The surface this binder covers has a helical stretch rich in arginine and lysine with a tyrosine among them, further arginines on neighbouring strands, and a loop carrying glutamate, glutamine, glycine and histidine. It belongs to a RelE family toxin from a type II toxin-antitoxin system of Alphaproteobacteria.

The target sequence, which may be one domain of the protein, is: MQTIEVVISPAAERDLRKLNPRALKAVAKAIDQLEQNLRPRGVEKIQGHPGFYRIRAGDFRVIYYPMTGDRIAVLVVADRKDAYRGVGNLDERLRSVG

The starting design, a minibinder of 94 residues, is: MSELERRLRRVKRRAGGDFPTFAVAAERAGLSPEEAVEIFEEVAERDGSVEHNNFIELLIRRGVIKSEDEFYDLLDDENAPPSKLLKILEAIEQ

Predicted starting complex, target first:
């Protein structure tokens, strides 16, 4: 069994703090699935942004990027509308993870 | 370079990092690559830039989509084919 380290970007940390308890629970469950499988069933590639993926967590979306060394960067946690509006800044968000 | 490619390069400069989203939505809504570029050009000329709100508004006004919700439904379509406009843009950036 492979252990995947999840790194939460500063922007995604702020996103998580805004969630009500039900939304946070759904998002946490989705992130836990990523720790077990970099590409779980239902994952979507983000068109025009190679290497970036989106998964569903109830009414929310989690955008992430698999990195070297069995790590992933969680970059966006937002409802559907806000998640799509945020894709233009994905490269900047990834760079903030270091 | 084709005329479509030249027009696409020009409008892309006014759309920033959200352009892939707009290209995908337009094609999934049934627009040809040429029709999509015409709408991008119209929004850019009218408003100076192509952004989520003004692009969605024009798509609704032209009857291409019925609502903002439809725009995001189209983006959620896991089974849609790859965007032809994005392929052209990727070839350009090589």

All structures and binding outcomes here are computed predictions, with nothing measured.

At the start, binder helices 4 and 5 meet the target around Arg80, Lys81, Tyr84 and Arg85, while helices 2 and 6 reach its loop around Gln47. Each round makes one mutation in the current lead, the best binder design so far.

Binder Leu75, in helix 5, rests against target Tyr84 and hydrogen-bonds to it through the backbone. With p.Leu75Phe, would the binder hold the target more firmly? No, it is predicted to hold far less firmly. No reliable bound arrangement emerges, perhaps because the rigid ring does not fit where leucine does.

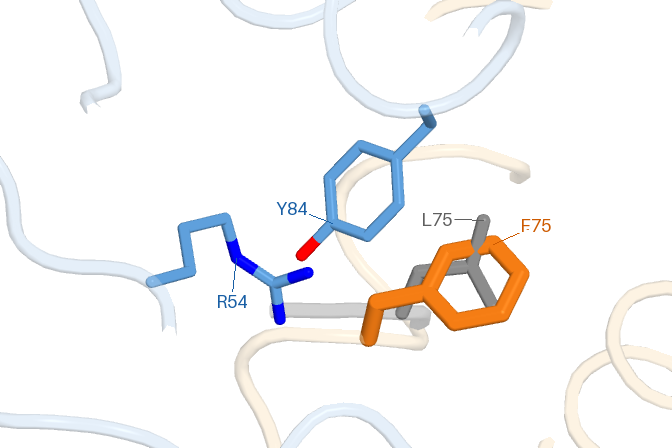
The p.Leu75Phe variant is laid onto the earlier design's pose, with the old side chain gray, the new one orange, and target Arg54 and Tyr84 blue. Only one of the repeated predictions is pictured each time, with dashes for its possible hydrogen bonds; some don't hold up in repeat predictions, and the text doesn't count them.

In the same helix, binder Glu68 forms salt bridges with target Lys81 and Arg85. Does p.Glu68Gln strengthen or weaken the complex? It weakens the predicted complex, and the binder's placement becomes uncertain. Glutamine has nearly the shape of glutamate but no charge, which suggests that the charge is what counts here.

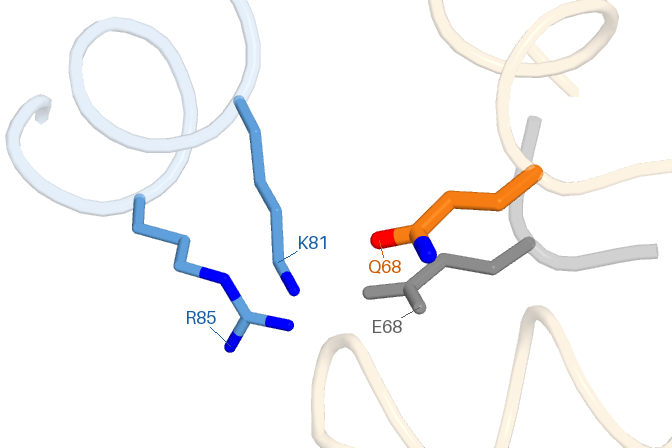
Binder p.Glu68Gln is shown with target Lys81 and Arg85.

Binder Glu78, in a loop, lies against target Glu44, acid beside acid. Does p.Glu78Lys strengthen binding? Yes, predicted binding improves, and this variant becomes the current lead. Lys78 forms a salt bridge with Glu44, although it also nears the positive target Arg56. The backbones of binder Gly17 and Ser83 gain hydrogen bonds to target His49 and Gln47, respectively. Turning a repulsion into an attraction is the likely benefit.

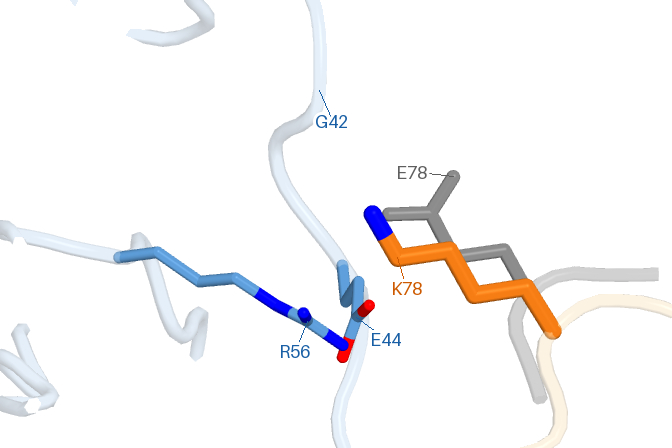
Binder p.Glu78Lys is shown with target Gly42, Glu44 and Arg56.

Binder Ile56, in helix 4, only grazes target Arg85. Would p.Ile56Met give a firmer hold? No, the expected hold is much weaker, and the binder cannot be placed with confidence. So slight a contact does not explain this, though the branched isoleucine may support the binder's own fold.

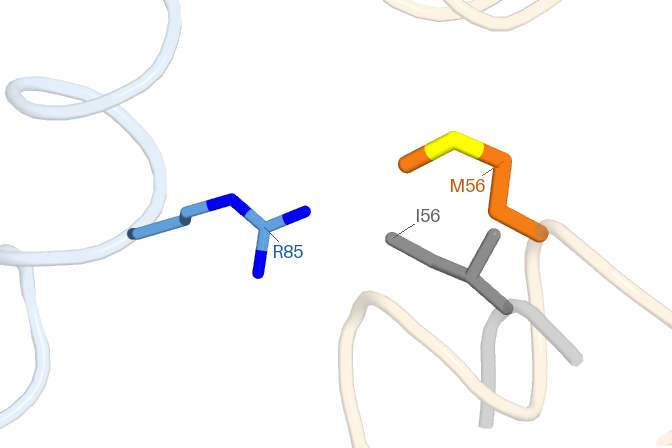
Binder p.Ile56Met is shown with target Arg85.

The binder's loop residue Pro82 just brushes target Gln47. Does p.Pro82Tyr strengthen or weaken the complex? It weakens the modelled complex. Tyrosine finds no lasting partner. Binder Asp18 gains a hydrogen bond to target His49, but binder Gly17 and Pro20 lose touch with that histidine, and binder Val24 leaves Gln47. Proline's stiffness may help keep these neighbouring parts aligned.

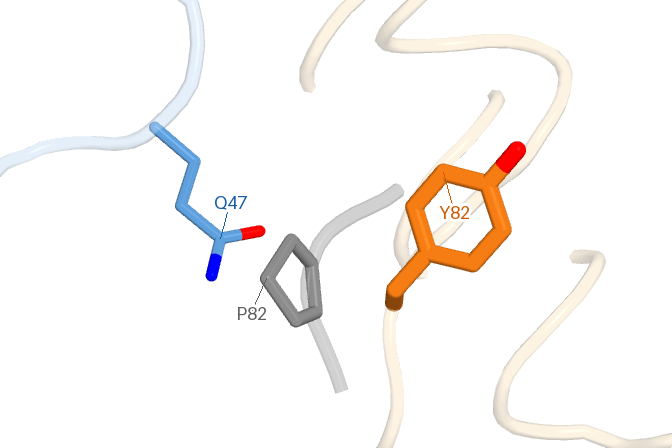
Binder p.Pro82Tyr is shown with target Gln47.

Binder Pro20, in helix 2, sits against target Gly48 and His49. Does p.Pro20Ala strengthen binding? Yes, computed binding is stronger, and the mutation joins Lys78 in the current lead. Alanine only skims target Gln47, Gly48 and His49, while binder Lys78 gains a hydrogen bond to the backbone of target Gly42. A smaller residue may let the surfaces settle together more comfortably, even though it touches less itself.

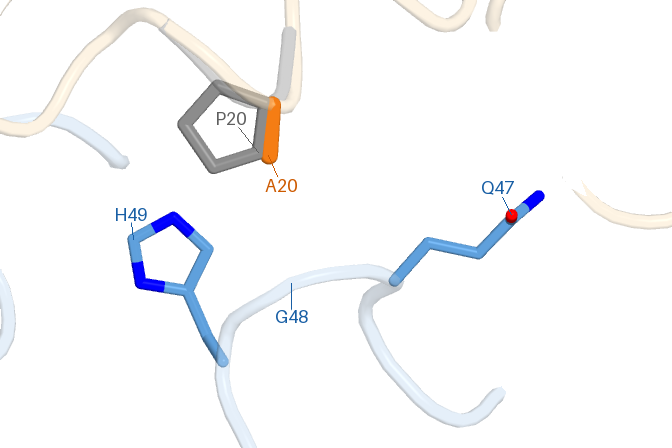
Binder p.Pro20Ala is shown with target Gln47, Gly48 and His49.

The backbone of binder Gly17, in a loop, hydrogen-bonds to target His49. With p.Gly17Lys, would the binder hold on more firmly? No, less firmly, according to the prediction. Lysine lies against target Gly88, but the His49 bond goes, as do those from binder Asp18 to Gly88 and binder Lys78 to target Gly42. The loop may depend on glycine's backbone freedom.

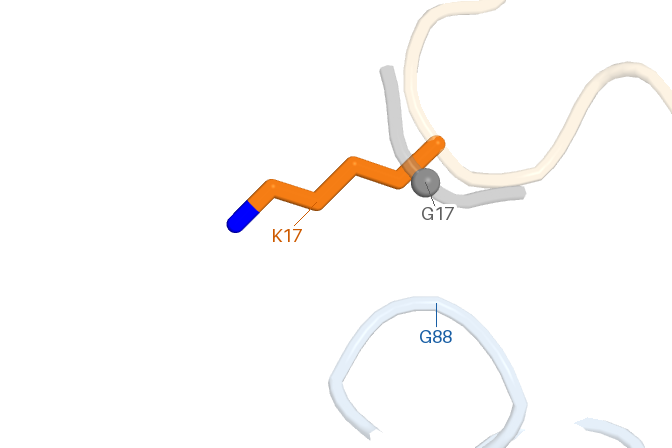
Binder p.Gly17Lys is shown with target Gly88.

Binder Glu68 still pairs with target Lys81 and Arg85. Does p.Glu68Trp strengthen or weaken the complex? It is predicted to weaken it greatly, leaving no trustworthy picture of the bound state. Like glutamine, tryptophan removes the negative charge, and its bulk probably adds a further penalty.

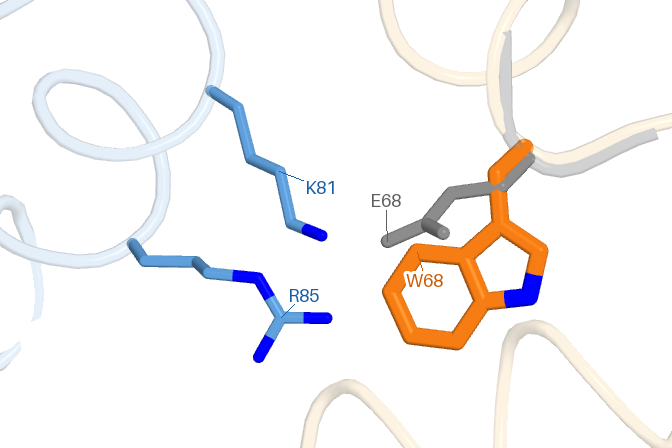
The p.Glu68Trp variant is laid onto the earlier design's pose, with target Lys81 and Arg85.

Binder His52, in helix 4, leans on target Arg85. Does p.His52Phe strengthen binding? Yes, modelled binding improves, and the current lead now carries Phe52 along with Ala20 and Lys78. The new ring contacts target Tyr84 as well as Arg85, although binder Lys78 stops resting on target Glu44. A nonpolar ring plausibly suits the tyrosine and the hydrocarbon part of the arginine better than polar histidine does.

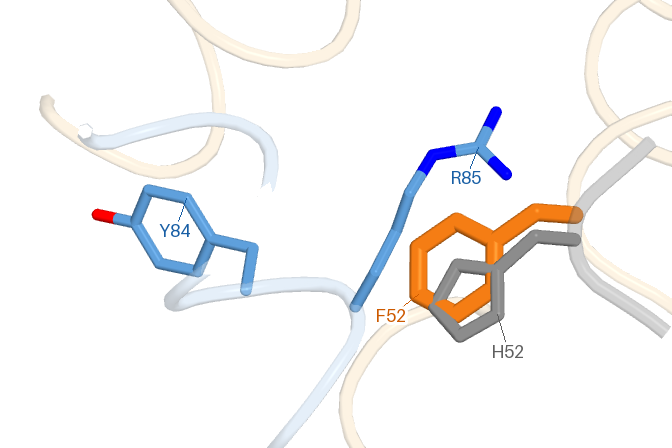
Binder p.His52Phe is shown with target Tyr84 and Arg85.

Binder Ala20 lightly touches target Gln47, Gly48 and His49. Would p.Ala20Gln make the hold firmer? No, the predicted hold is far weaker. Glutamine presses on Gly48 and binder Lys78 returns to target Glu44, but hydrogen bonds are lost between binder Asp18 and target Gly88, and between the backbone of binder Asp69 and target Arg80. The longer side chain may push the binder out of position.

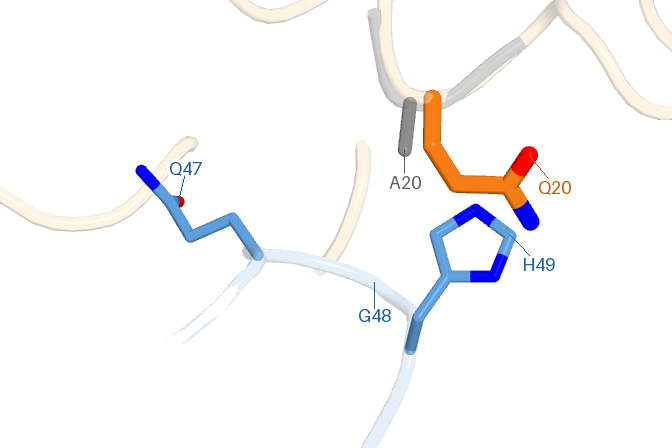
Binder p.Ala20Gln is shown with target Gln47, Gly48 and His49.

One turn along helix 2, binder Val24 rests on target Gln47. Does p.Val24Ile strengthen or weaken the complex? It does neither to any clear degree in the prediction, so the current lead keeps valine. Isoleucine meets the same glutamine, and binder Lys78 regains a salt bridge with target Glu44 while binder Asp69 loses its bond to target Arg80. There seems to be room for the extra carbon, but no reward.

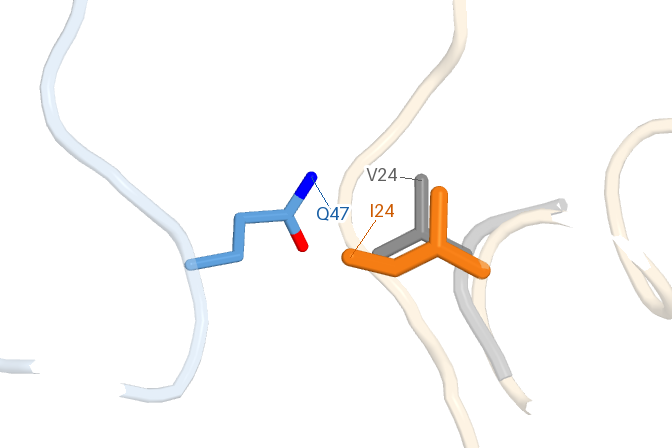
Binder p.Val24Ile is shown with target Gln47.

Binder Asp18, at the start of helix 2, hydrogen-bonds to the backbone of target Gly88. Does p.Asp18Pro strengthen binding? No, computed binding gets much weaker. Proline keeps no consistent target contact, and the backbones of binder Asp76 and Ser83 lose their bonds to target Tyr84 and Gln47, respectively. Aspartate probably anchors this edge through a bond that proline's side chain cannot make.

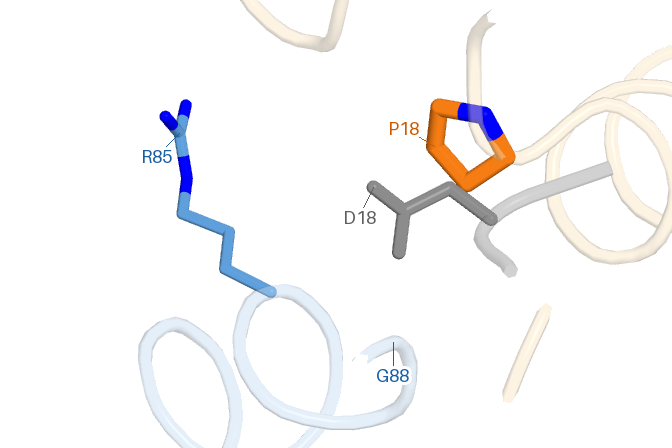
Binder p.Asp18Pro is shown with target Arg85 and Gly88.

Binder Leu86, in helix 6, lies against target Gln47. With p.Leu86Pro, would the binder grip more firmly? No, it is expected to grip less firmly. Proline hardly reaches Gln47, and the backbone bond from binder Asp76 to target Tyr84 disappears. Besides being shorter, proline lacks the amide hydrogen that helices use, so it may distort this one.

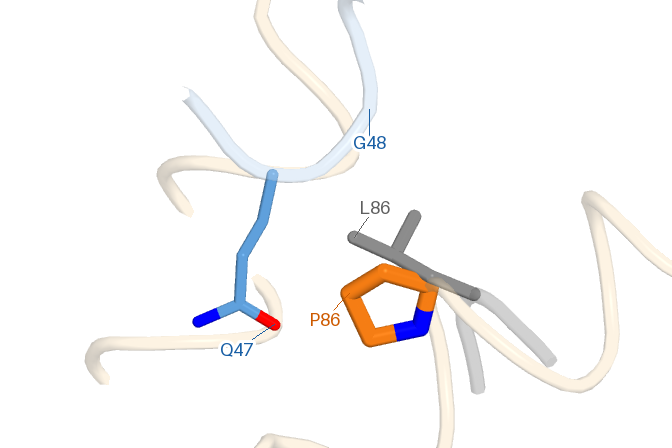
Binder p.Leu86Pro is shown with target Gln47 and Gly48.

This round returns to binder Ala20 and its faint contact with target Gln47, Gly48 and His49. Does p.Ala20Ile strengthen or weaken the complex? It sharply weakens the modelled complex. Isoleucine nestles against Gln47 and Gly48, binder Leu86 reaches Gly48, and binder Lys78 meets target Glu44, yet binder Asp69 loses its bond to target Arg80. With proline, glutamine and isoleucine all trailing alanine, size looks more important here than polarity or added contact.

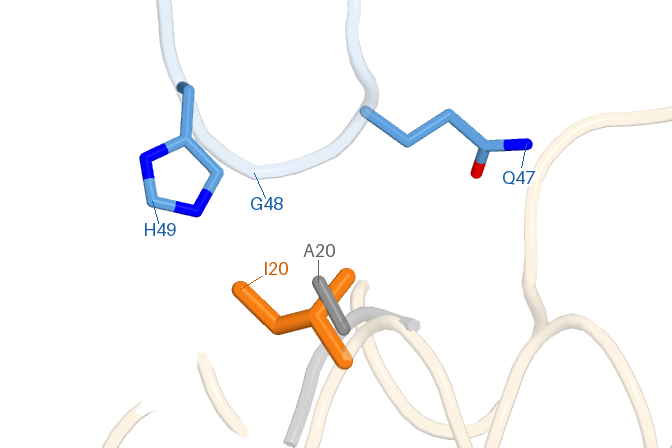
Binder p.Ala20Ile is shown with target Gln47, Gly48 and His49.

Binder Asp69, in helix 5, bonds to target Arg80 through its backbone. Does p.Asp69Trp strengthen binding? No, predicted binding falls steeply, and no dependable arrangement of the two proteins is found. A backbone bond could in principle survive the swap, so the likelier causes are added bulk or lost negative charge near a basic surface.

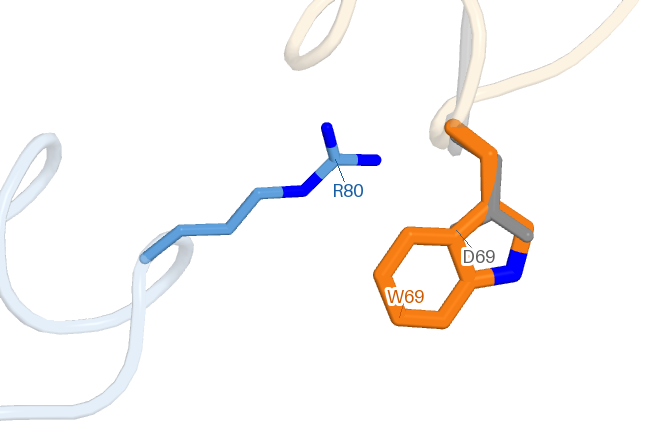
The p.Asp69Trp variant is laid onto the earlier design's pose, with target Arg80.

Binder Ser2, in the loop that begins the chain, has no regular contact with the target. Would p.Ser2Glu give a firmer hold? No, the computed hold is far weaker. Glutamate finds no stable partner either, while target Tyr84 loses its packing with binder Phe52 and its bond to the backbone of binder Asp76. The contacts do not explain how the mutation has this effect.

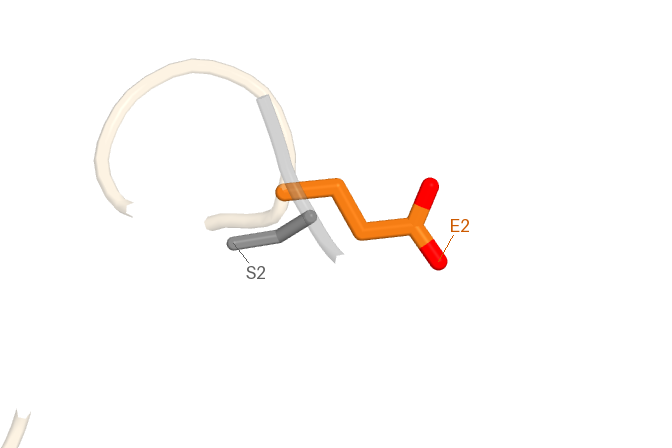
Binder p.Ser2Glu is shown with no target residue close enough to draw.

Binder Asp73, in helix 5, forms a salt bridge with target Arg80. Does p.Asp73Glu strengthen or weaken the complex? It weakens the predicted complex by a large margin. Glutamate scarcely meets Arg80. Binder Asp76 now lies against that arginine, but binder Asp69 loses its bond to it, and binder Phe52 parts from target Tyr84. Since the charge is unchanged, the bridge seems to need aspartate's shorter reach.

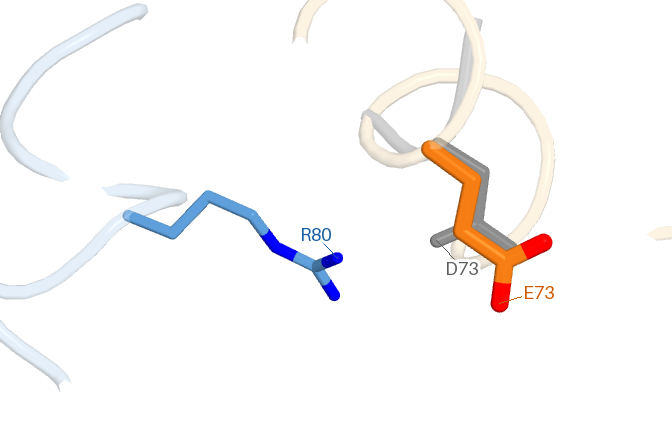
Binder p.Asp73Glu is shown with target Arg80.

In the current lead, binder Asp69 still makes its backbone bond to target Arg80. Does p.Asp69Glu strengthen binding? No, predicted binding stays about the same, and aspartate is kept. Glutamate makes only glancing contact with Arg80, while binder Lys78 settles against target Glu44. Set beside tryptophan, this suggests that a modestly sized acid matters more here than that particular bond.

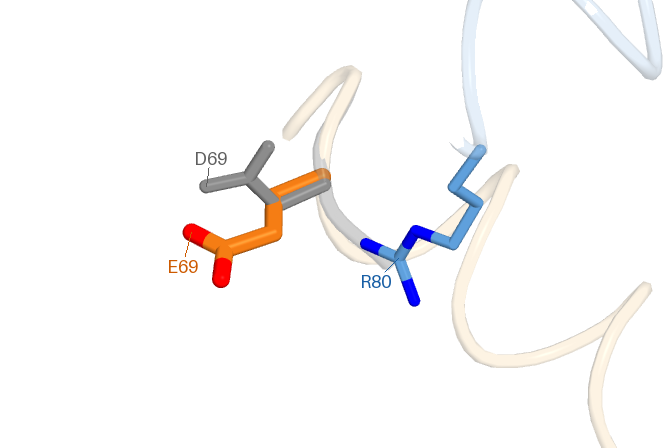
Binder p.Asp69Glu is shown with target Arg80.

The best design overall is therefore p.Pro20Ala/p.His52Phe/p.Glu78Lys, which has a confidently modelled interface and is predicted to bind far better than the start.

Its sequence is: MSELERRLRRVKRRAGGDFATFAVAAERAGLSPEEAVEIFEEVAERDGSVEFNNFIELLIRRGVIKSEDEFYDLLDDKNAPPSKLLKILEAIEQ

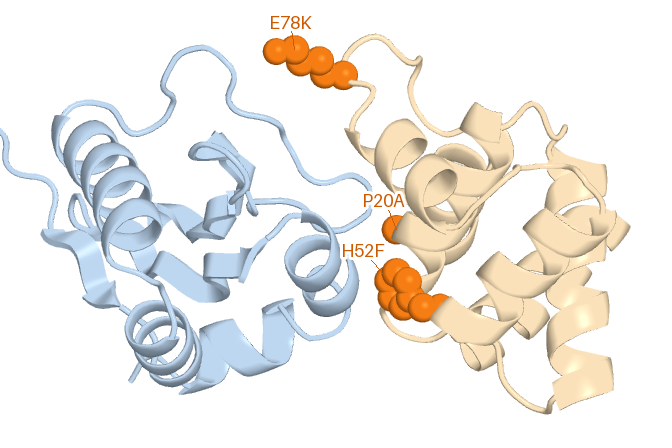
The whole final complex is shown with the target pale blue, the binder pale orange, and the side chains of p.Pro20Ala/p.His52Phe/p.Glu78Lys as orange spheres.

What, then, does this target want from a binder? The predictions favor an acidic helix 5 facing its basic surface: Glu68 for target Lys81 and Arg85, the short Asp73 for target Arg80, and Asp76 for target Arg56, Arg61 and Arg80, with either acid at binder position 69. Around target Tyr84 and Arg85 they favor the binder's aromatic Phe52 and aliphatic Leu75, accompanied by Tyr72 and the hydrogen-bonding Asn53. Binder Asn53, Tyr72 and Asp76 are never mutated, so their roles rest on modelled contacts alone.

Along the target's loop, the predictions favor a small alanine at binder position 20, with valine or isoleucine at 24 and leucine at 86 against target Gln47, which also bonds to the backbone of binder Ser83. Binder Asp18 secures the edge at target Gly88. Near target Glu44, lysine is preferred to glutamate at binder position 78, although its salt bridge does not persist in the final model.

The predictions argue against extra bulk at binder positions 20, 69 and 75, loss of charge at 68, a longer acid at 73, and proline at 18 or 86. They also favor keeping binder Ser2, Gly17, Ile56 and Pro82, since a residue with little or no side-chain contact can still be costly to replace.